Fitting a nanobody to the PrcB C-terminal domain, one mutant at a time

The target is the PrcB C-terminal domain from Noviherbaspirillum humi, which may be only one domain of the sequence shown here.

Target sequence: MPSNSSFQASQSLSGTAPVQSLPFETLDRSSYSGVEQPLLTVVRDQNGWSDLWRVHTRLITPAPSQPSVDLARQMVIGVFAGTKPNGCHGIQVREITLDQGVMTVRYQEETPGPQSMCAQALTAPSHLITTAAFAGEVRFLKQP

Starting nanobody sequence: EVQLVESGGGLVQAGGSLRLSCVASGITLSDYITAWYRQPPGNERDWVATISKDNTAYADSVKGRFTVSRDNAKNTLYLQMNSLEPEDTATYYCWDAFENIWGQGTLVTVSS

Folding the sequences together gives this model.
């Protein structure tokens, strides 16, 4: 306990730990996901990971190998933009923070500027990442 | 045949509550990623909430008001909607990742 003004120490509870930026690694980043609608998801078990990978890769022949994830120690986060009209759209996880027992996954959807030259094909941008397992609340926050 | 069937929609006044159900047949929901979506009149289908095993995630617009849950014995996905607002008016759909299938939708109308 800090020695100054002990009867006001109740405010220290709100600041017991600073906001932490947590590391994460990309498992897959694709413009051609089989998840053709917007989706934000956390997966902590093997069956869920295999099912997500299956739907994610359903349009690719031959099916790509599923990345191995040690789900006892890690979890998967998926962000999916849904179908977009051209190849300049994207989505990615930018930052993961832990604050007061809540993990916040900040992601960004990339859109073309008015002057962009883009491939004229339908896409479905996605970003799959792994990070340390966390059993608490996960929030998703879209960044501008 | 694999099917998802939503029910529980209707007309409700602002501030009210509804519980939507999505009953699955032909698949077992317990370990799969399932989600609720909504399509407001004249708009695109928006993500509302995801459940995977014991993990839930919510769109910011519904956080604290909506709760997704699953009853594995009944093979049913639920969406409890509290403190409803007129902007919650939409057709609500459930989706399952394992079969990549949708229900038919159930209409929720929230009047002011």
């Amino acid at each position: 306990m800090p020695s100054n003004s002990s009867f006001q120490a109740s405010q220290s509870l709100s600041g017991t730990a600073p906001v932490q930026s947590l590391p994460f690694e990309t498992l897959d980043r694709s413009s051609y996901s089989g998840v053709e609608q917007p989706l934000l998801t956390v997966v902590r078990d093997q069956n869920g990971w295999s099912d997500l990978w299956r739907v994610h890769t359903r349009l690719i022949t031959p099916a790509p190998s599923q990345p191995s994830v040690d789900l006892a120690r890690q979890m998967v986060i998926g962000v999916f933009a849904g179908t977009k009209p051209n190849g300049c759209h994207g989505i990615q996880v930018r930052e993961i923070t832990l604050d007061q027992g809540v993990m916040t996954v900040r992601y960004q959807e990339e859109t073309p500027g008015p002057q962009s030259m883009c491939a004229q094909a339908l896409t479905a941008p996605s970003h799959l990442i792994t990070t340390a397992a966390f059993a608490g609340e996960v929030r998703f926050l879209k960044q501008p | 045949e694999v099917q998802l069937v939503e029910s529980g929609g209707g007309l409700v006044q602002a501030g009210g509550s509804l519980r939507l159900s999505c009953v699955a047949s032909g698949i077992t929901l317990s370990d799969y990623i399932t989600a609720w979506y909504r399509q407001p009149p004249g708009n695109e289908r928006d993500w509302v909430a995801t459940i995977s095993k014991d993990n839930t995630a919510y769109a910011d617009s519904v956080k604290g008001r909506f709760t997704v849950s699953r009853d594995n014995a009944k093979n049913t996905l639920y969406l409890q909607m509290n403190s409803l607002e007129p902007e919650d008016t939409a057709t609500y759909y459930c989706w399952d990742a394992f079969e990549n299938i949708w229900g038919q939708g159930t209409l929720v109308t929230v009047s002011s």

All the structures and binding effects below are model predictions, not measurements, and experiments could disagree.

The first mutant is Y32R/T50Q, made on the starting design and numbered, like everything here, by simple position along the chain. With Y32R/T50Q in place, predicted binding falls steeply. Binder residue Y32, in CDR1, only grazes the target's D51. T50, in CDR2, does more: it rests against L39 and T41 of the target, and its side chain hydrogen-bonds to the backbone of L40. In the mutant, the model no longer settles on a reliable placement, so there are no new contacts to read. A likely reason is that the longer Q50 does not fit where the compact threonine did, but the edits came together and R32 may share the blame. The starting design remains the baseline.

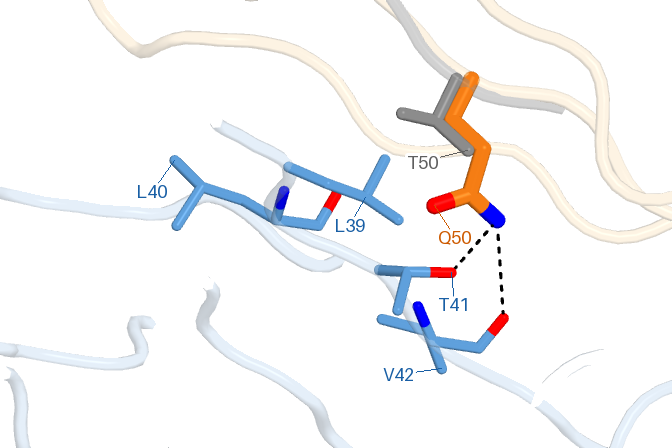
Close-up of T50Q, with the old side chain in gray, the new one in orange and target residues L39, L40, T41 and V42 in blue. Each close-up shows one of several predicted models, with close polar atoms joined by dashes; a bond that most other predictions lack is treated as absent in the text.

Next comes S52R, a single edit in CDR2 of the same baseline. Introduce S52R and what you get is a large predicted decline in binding. The original S52 has no steady contact with the target, so no obvious interaction is being given up. The mutant again lacks a dependable modelled pose, and the contacts therefore don't explain the result. Arginine is far larger than serine and carries a positive charge, though the target has acidic residues nearby, D45 and D51, that could in principle welcome it. The baseline is still the starting design.

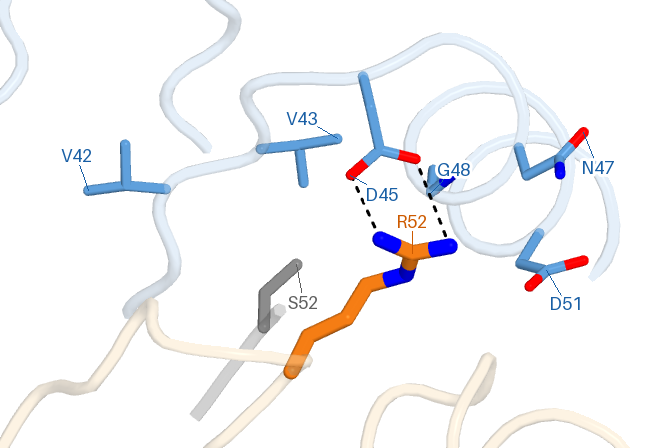
Close-up of S52R, with target residues V42, V43, D45, N47, G48 and D51.

The third mutant, S52R/A97L, keeps that arginine and adds an edit in CDR3. Predicted affinity for the target after S52R/A97L: greatly improved. A97 only brushes the target's V55, whereas L97 reaches V35, L52 and V55, all hydrophobic. R52 now has a defined place too, forming a salt bridge with D45 and lying against G48. Since S52R alone did so badly, adding L97 is what turns this pair around, probably by giving the binder a greasy foothold that alanine is too small to provide. A97L was not tried without R52, so its solo effect is unknown. S52R/A97L is the new baseline.

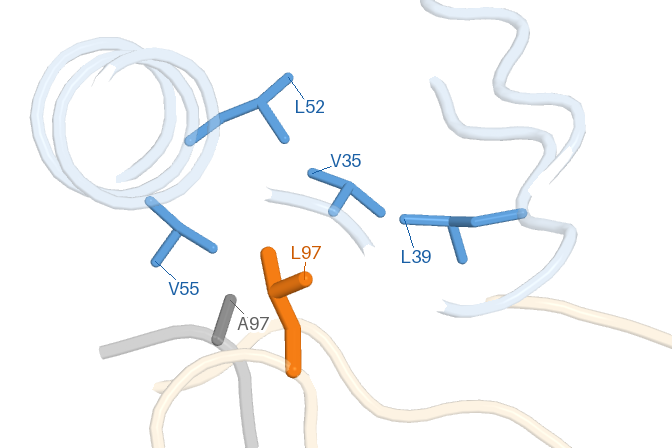
Close-up of A97L, with target residues V35, L39, L52 and V55.

On that baseline, T56G/L97I trims a CDR2 side chain and swaps one aliphatic residue for another in CDR3. With T56G/L97I in place, predicted binding stays about level. T56 has only light contact with the target's R44 and V138, and G56 keeps a faint touch on V138. I97 holds on to V55 but loses the close contact with V35 and L52. Isoleucine is as hydrophobic as leucine, which may be why so little changes, though two small opposing effects could also cancel. The baseline keeps T56 and L97.

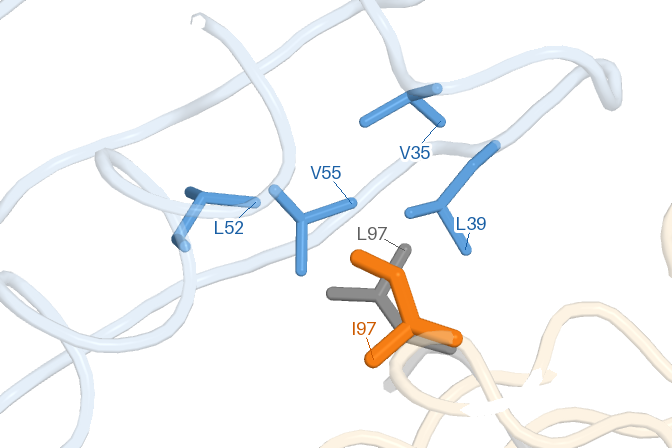
Close-up of L97I, with target residues V35, L39, L52 and V55.

I33T/K53R changes one residue in CDR1 and one in CDR2. Introduce I33T/K53R and what you get is a predicted decline in binding. I33 sits against the target's L52, while T33 merely skims T41. K53 has a salt bridge with D45, and R53, despite the same charge, is left with only a slight contact there. Elsewhere the binder's D60 picks up a salt bridge with R139, which evidently doesn't compensate. Losing a hydrophobic side chain beside L52 is a plausible cause, but the two edits can't be separated. The baseline is unchanged.

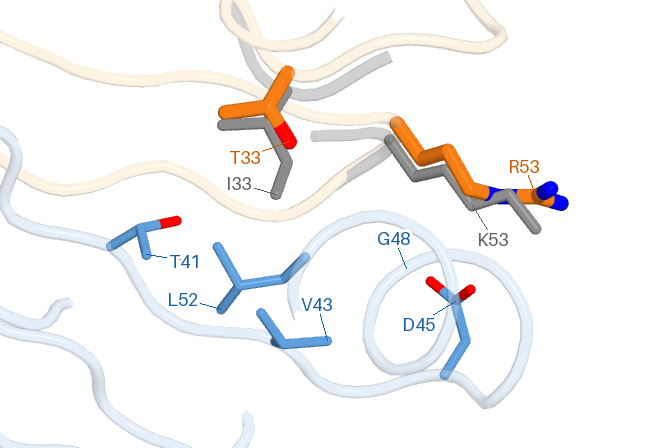
Close-up of I33T/K53R, with target residues T41, V43, D45, G48 and L52.

N55T is a single edit in CDR2. Predicted affinity for the target after N55T: improved. N55 hydrogen-bonds to the target's R44 and lies against it. T55 keeps both of those interactions and adds contact with V42. Threonine has a hydroxyl for the polar neighbour and a methyl for the hydrophobic one, which probably suits this mixed spot better than asparagine's wholly polar end. N55T joins S52R and A97L in the baseline.

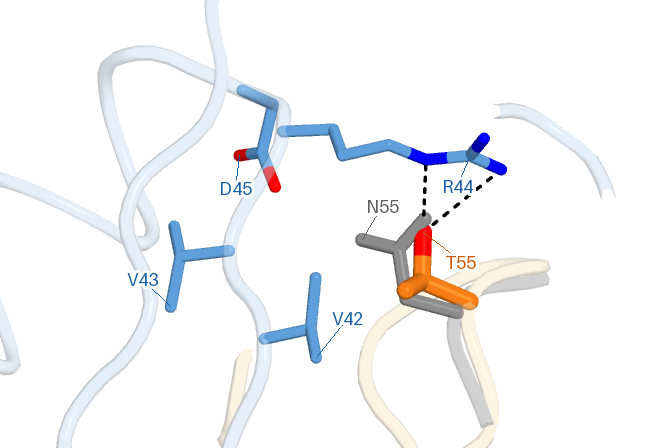
Close-up of N55T, with target residues V42, V43, R44 and D45.

R52T now revisits position 52, replacing the arginine with a short, neutral side chain. With R52T in place, predicted binding holds about level. The salt bridge between R52 and the target's D45 disappears, and T52 makes only passing contact with T41 and V42. Nearby, T55 trades its hydrogen bond to R44 for one to the backbone of V42, and the binder's D54 ends up near D45, two negative charges close together. The salt bridge seems to contribute little overall, perhaps because the neighbouring contacts rearrange to cover its loss. The baseline keeps R52.

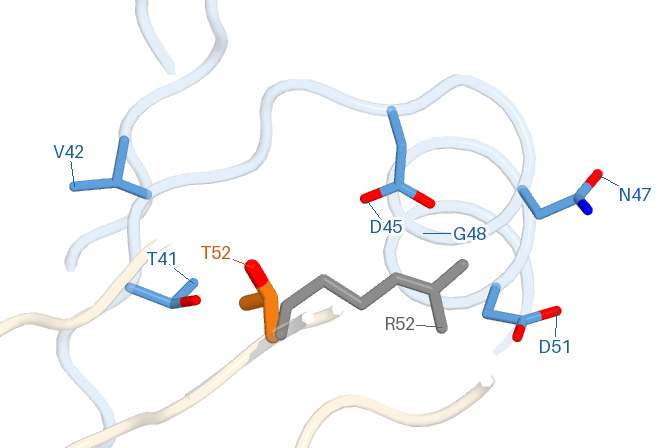
Close-up of R52T, with target residues T41, V42, D45, N47, G48 and D51.

T55V/L97S alters one contact residue in CDR2 and another in CDR3. Introduce T55V/L97S and what you get is a severe predicted decline in binding. In the baseline, T55 touches V42 and R44 and hydrogen-bonds to R44, while L97 covers V35, L52 and V55. The mutant yields no trustworthy placement. Valine cannot make a side-chain hydrogen bond, and serine is both smaller and more polar than leucine, so either edit could be responsible. This pair alone can't say which, and the baseline stands.

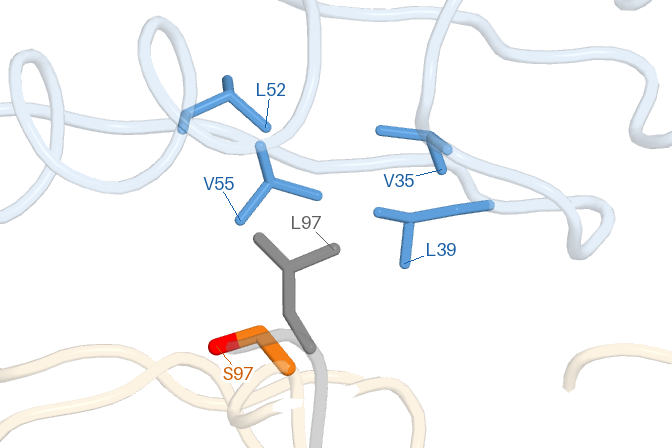
Close-up of L97S from the T55V/L97S mutant, laid onto the earlier design's pose, with target residues V35, L39, L52 and V55.

L97S is then made by itself, with T55 left intact. Predicted affinity for the target after L97S: severely reduced. Once more the model finds no stable arrangement, so the contacts of S97 can't be described. What is at stake is clear from the baseline, where L97 meets V35, L52 and V55. A small polar side chain is a poor substitute among those hydrophobic residues, which is the likely reason. This edit is enough to account for the previous mutant's failure, though T55V remains unjudged. The baseline does not move.

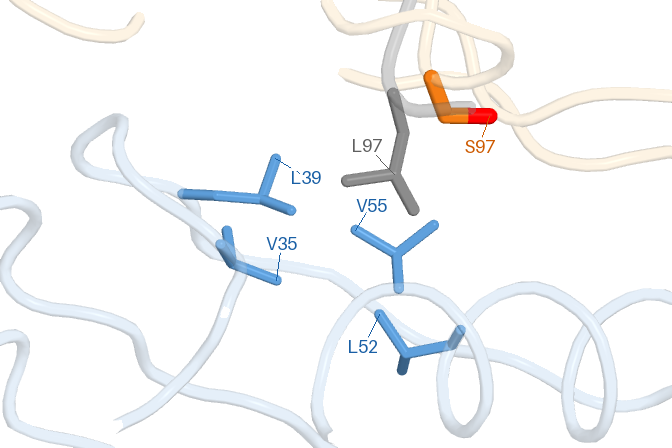
Close-up of L97S as a single edit, laid onto the earlier design's pose, with target residues V35, L39, L52 and V55.

W95V/F98S removes two aromatic side chains from CDR3. With W95V/F98S in place, predicted binding drops sharply. W95 lies against the target's Q37 and L39, and F98 against R54. Neither replacement can be placed with any assurance. Both are much smaller and neither is aromatic, so lost contact area is the probable cause, but how much each position matters is not resolved. The baseline retains both aromatics.

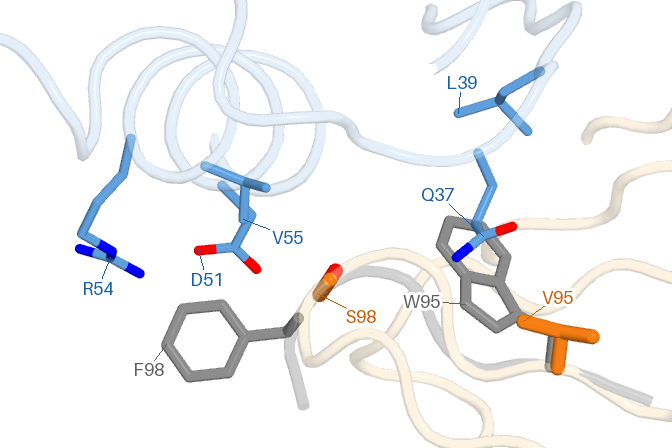
Close-up of W95V/F98S, laid onto the earlier design's pose, with target residues Q37, L39, D51, R54 and V55.

T55Y puts a large aromatic where the baseline has threonine. Introduce T55Y and what you get is a predicted decline in binding. Y55 still lies against the target's R44, but the hydrogen bond to R44 and the contact with V42 are both gone. The ring is probably too bulky to serve both neighbours as threonine does. T55 stays in the baseline.

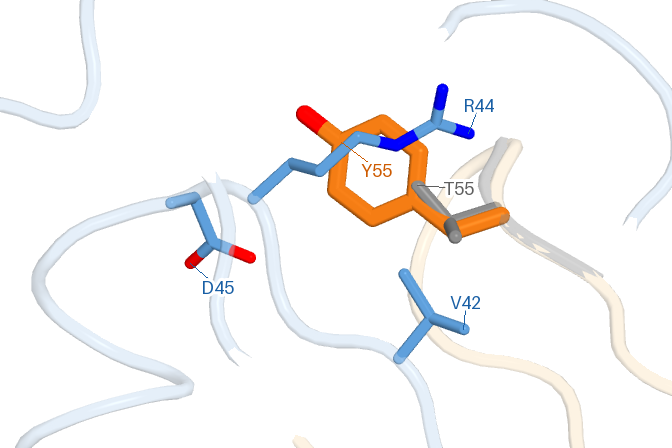
Close-up of T55Y, with target residues V42, R44 and D45.

Y32G/I33F changes two adjacent CDR1 residues. Predicted affinity for the target after Y32G/I33F: improved. Position 32 has no steady contact with the target before or after. I33 touches only L52, while F33 reaches V43, G48 and L52. There are costs, as K53 loses its contact with D45 and L97 its contact with L52, but N100 gains a hydrogen bond to Q37. The larger hydrophobic surface of phenylalanine is the likelier source of the gain, although G32 could also help indirectly, and no mutant separates them. Both edits enter the baseline.

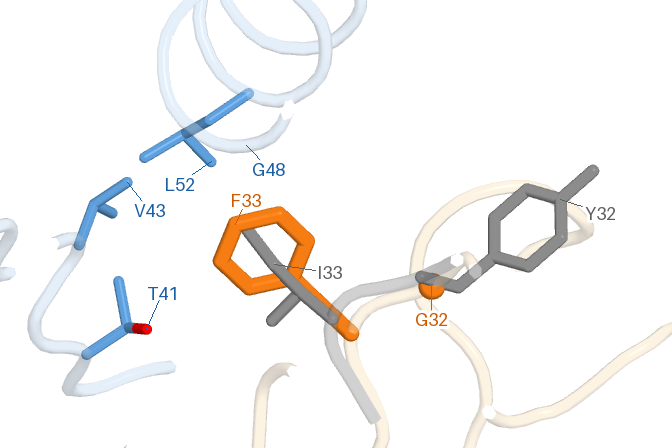
Close-up of Y32G/I33F, with target residues T41, V43, G48 and L52.

L97F tests an aromatic ring at the CDR3 position. With L97F in place, predicted binding falls. On its own contacts F97 looks good, touching V35, L39, L52 and V55 where L97 now touches V35 and V55. The binder's F33, however, loses V43 and G48, and T50 loses L39. The bigger side chain may be claiming its space at its neighbours' expense. The baseline keeps L97.

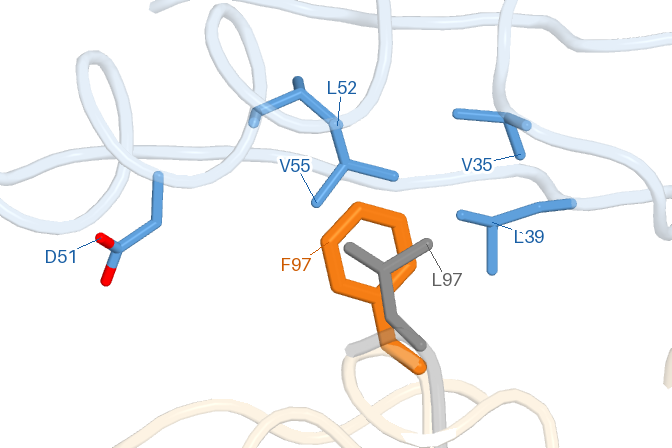
Close-up of L97F, with target residues V35, L39, D51, L52 and V55.

D31N neutralises an acidic residue in CDR1. Introduce D31N and what you get is essentially no shift in predicted binding. D31 and N31 alike make only glancing contact with the target's D51. Removing a negative charge near an aspartate might be expected to help, but the contact is probably too slight to matter. The baseline is left as it was.

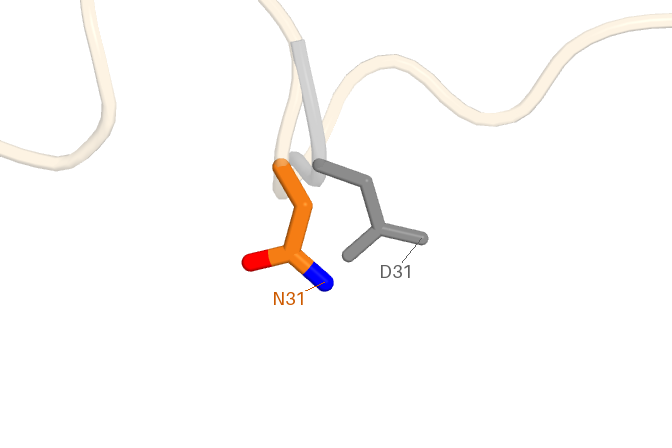
Close-up of D31N, where no target residue is close enough to be drawn.

W95F/L97E edits two CDR3 positions together. Predicted affinity for the target after W95F/L97E: drastically reduced. W95 sits against Q37 and L39, and L97 against V35 and V55. The mutant has no reliable modelled pose. A charged glutamate facing two valines is the likelier culprit, but W95F was never tried alone, so its share is unknown. The baseline carries through.

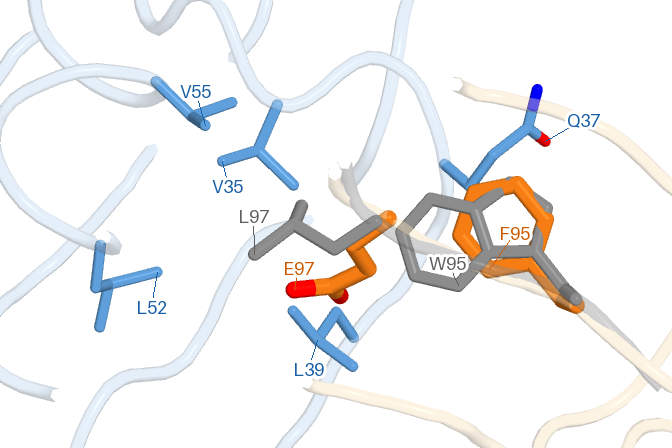
Close-up of W95F/L97E, laid onto the earlier design's pose, with target residues V35, Q37, L39, L52 and V55.

The best design overall is therefore the Y32G/I33F mutant, which carries Y32G, I33F, S52R, N55T and A97L relative to the start and is predicted to bind far better.

Final nanobody sequence: EVQLVESGGGLVQAGGSLRLSCVASGITLSDGFTAWYRQPPGNERDWVATIRKDTTAYADSVKGRFTVSRDNAKNTLYLQMNSLEPEDTATYYCWDLFENIWGQGTLVTVSS

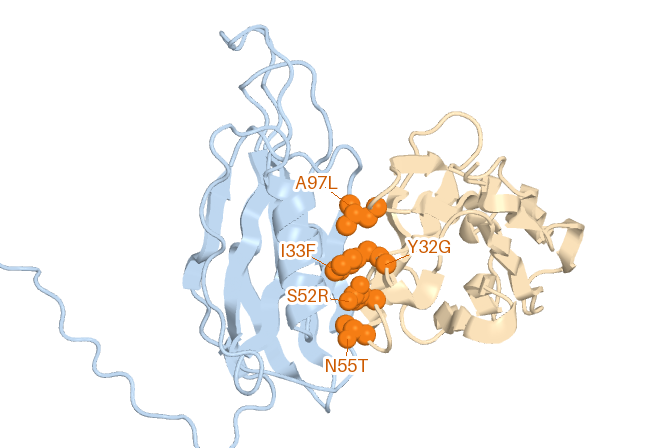
The whole final complex, with the target in pale blue, the binder in pale orange and the side chains that differ from the start as orange spheres.

What does this target want from a binder? Above all, the predictions favor a mid-sized aliphatic side chain at position 97, facing V35 and V55. Leucine serves well and isoleucine seems to be tolerated, serine fails badly, phenylalanine is too much, and glutamate fared very poorly alongside W95F. Position 33 appears to want hydrophobic bulk against L52, V43 and G48, with phenylalanine the best seen, though its partner edits blur the comparison.

Position 55 favors a small side chain that can both hydrogen-bond to R44 and touch V42, which threonine does better than asparagine or tyrosine. At 52, arginine's salt bridge with D45 looks optional, since threonine does about as well. Keeping T50, W95 and F98 is the cautious choice: mutants that changed them collapsed, but always with a second edit present. In the final model, Y37, W47, D60 and W102 also contact the target, and none of them was tested.

The things to avoid are polar or charged side chains in the hydrophobic patch around V35 and V55, and oversized ones where neighbouring residues already fit closely.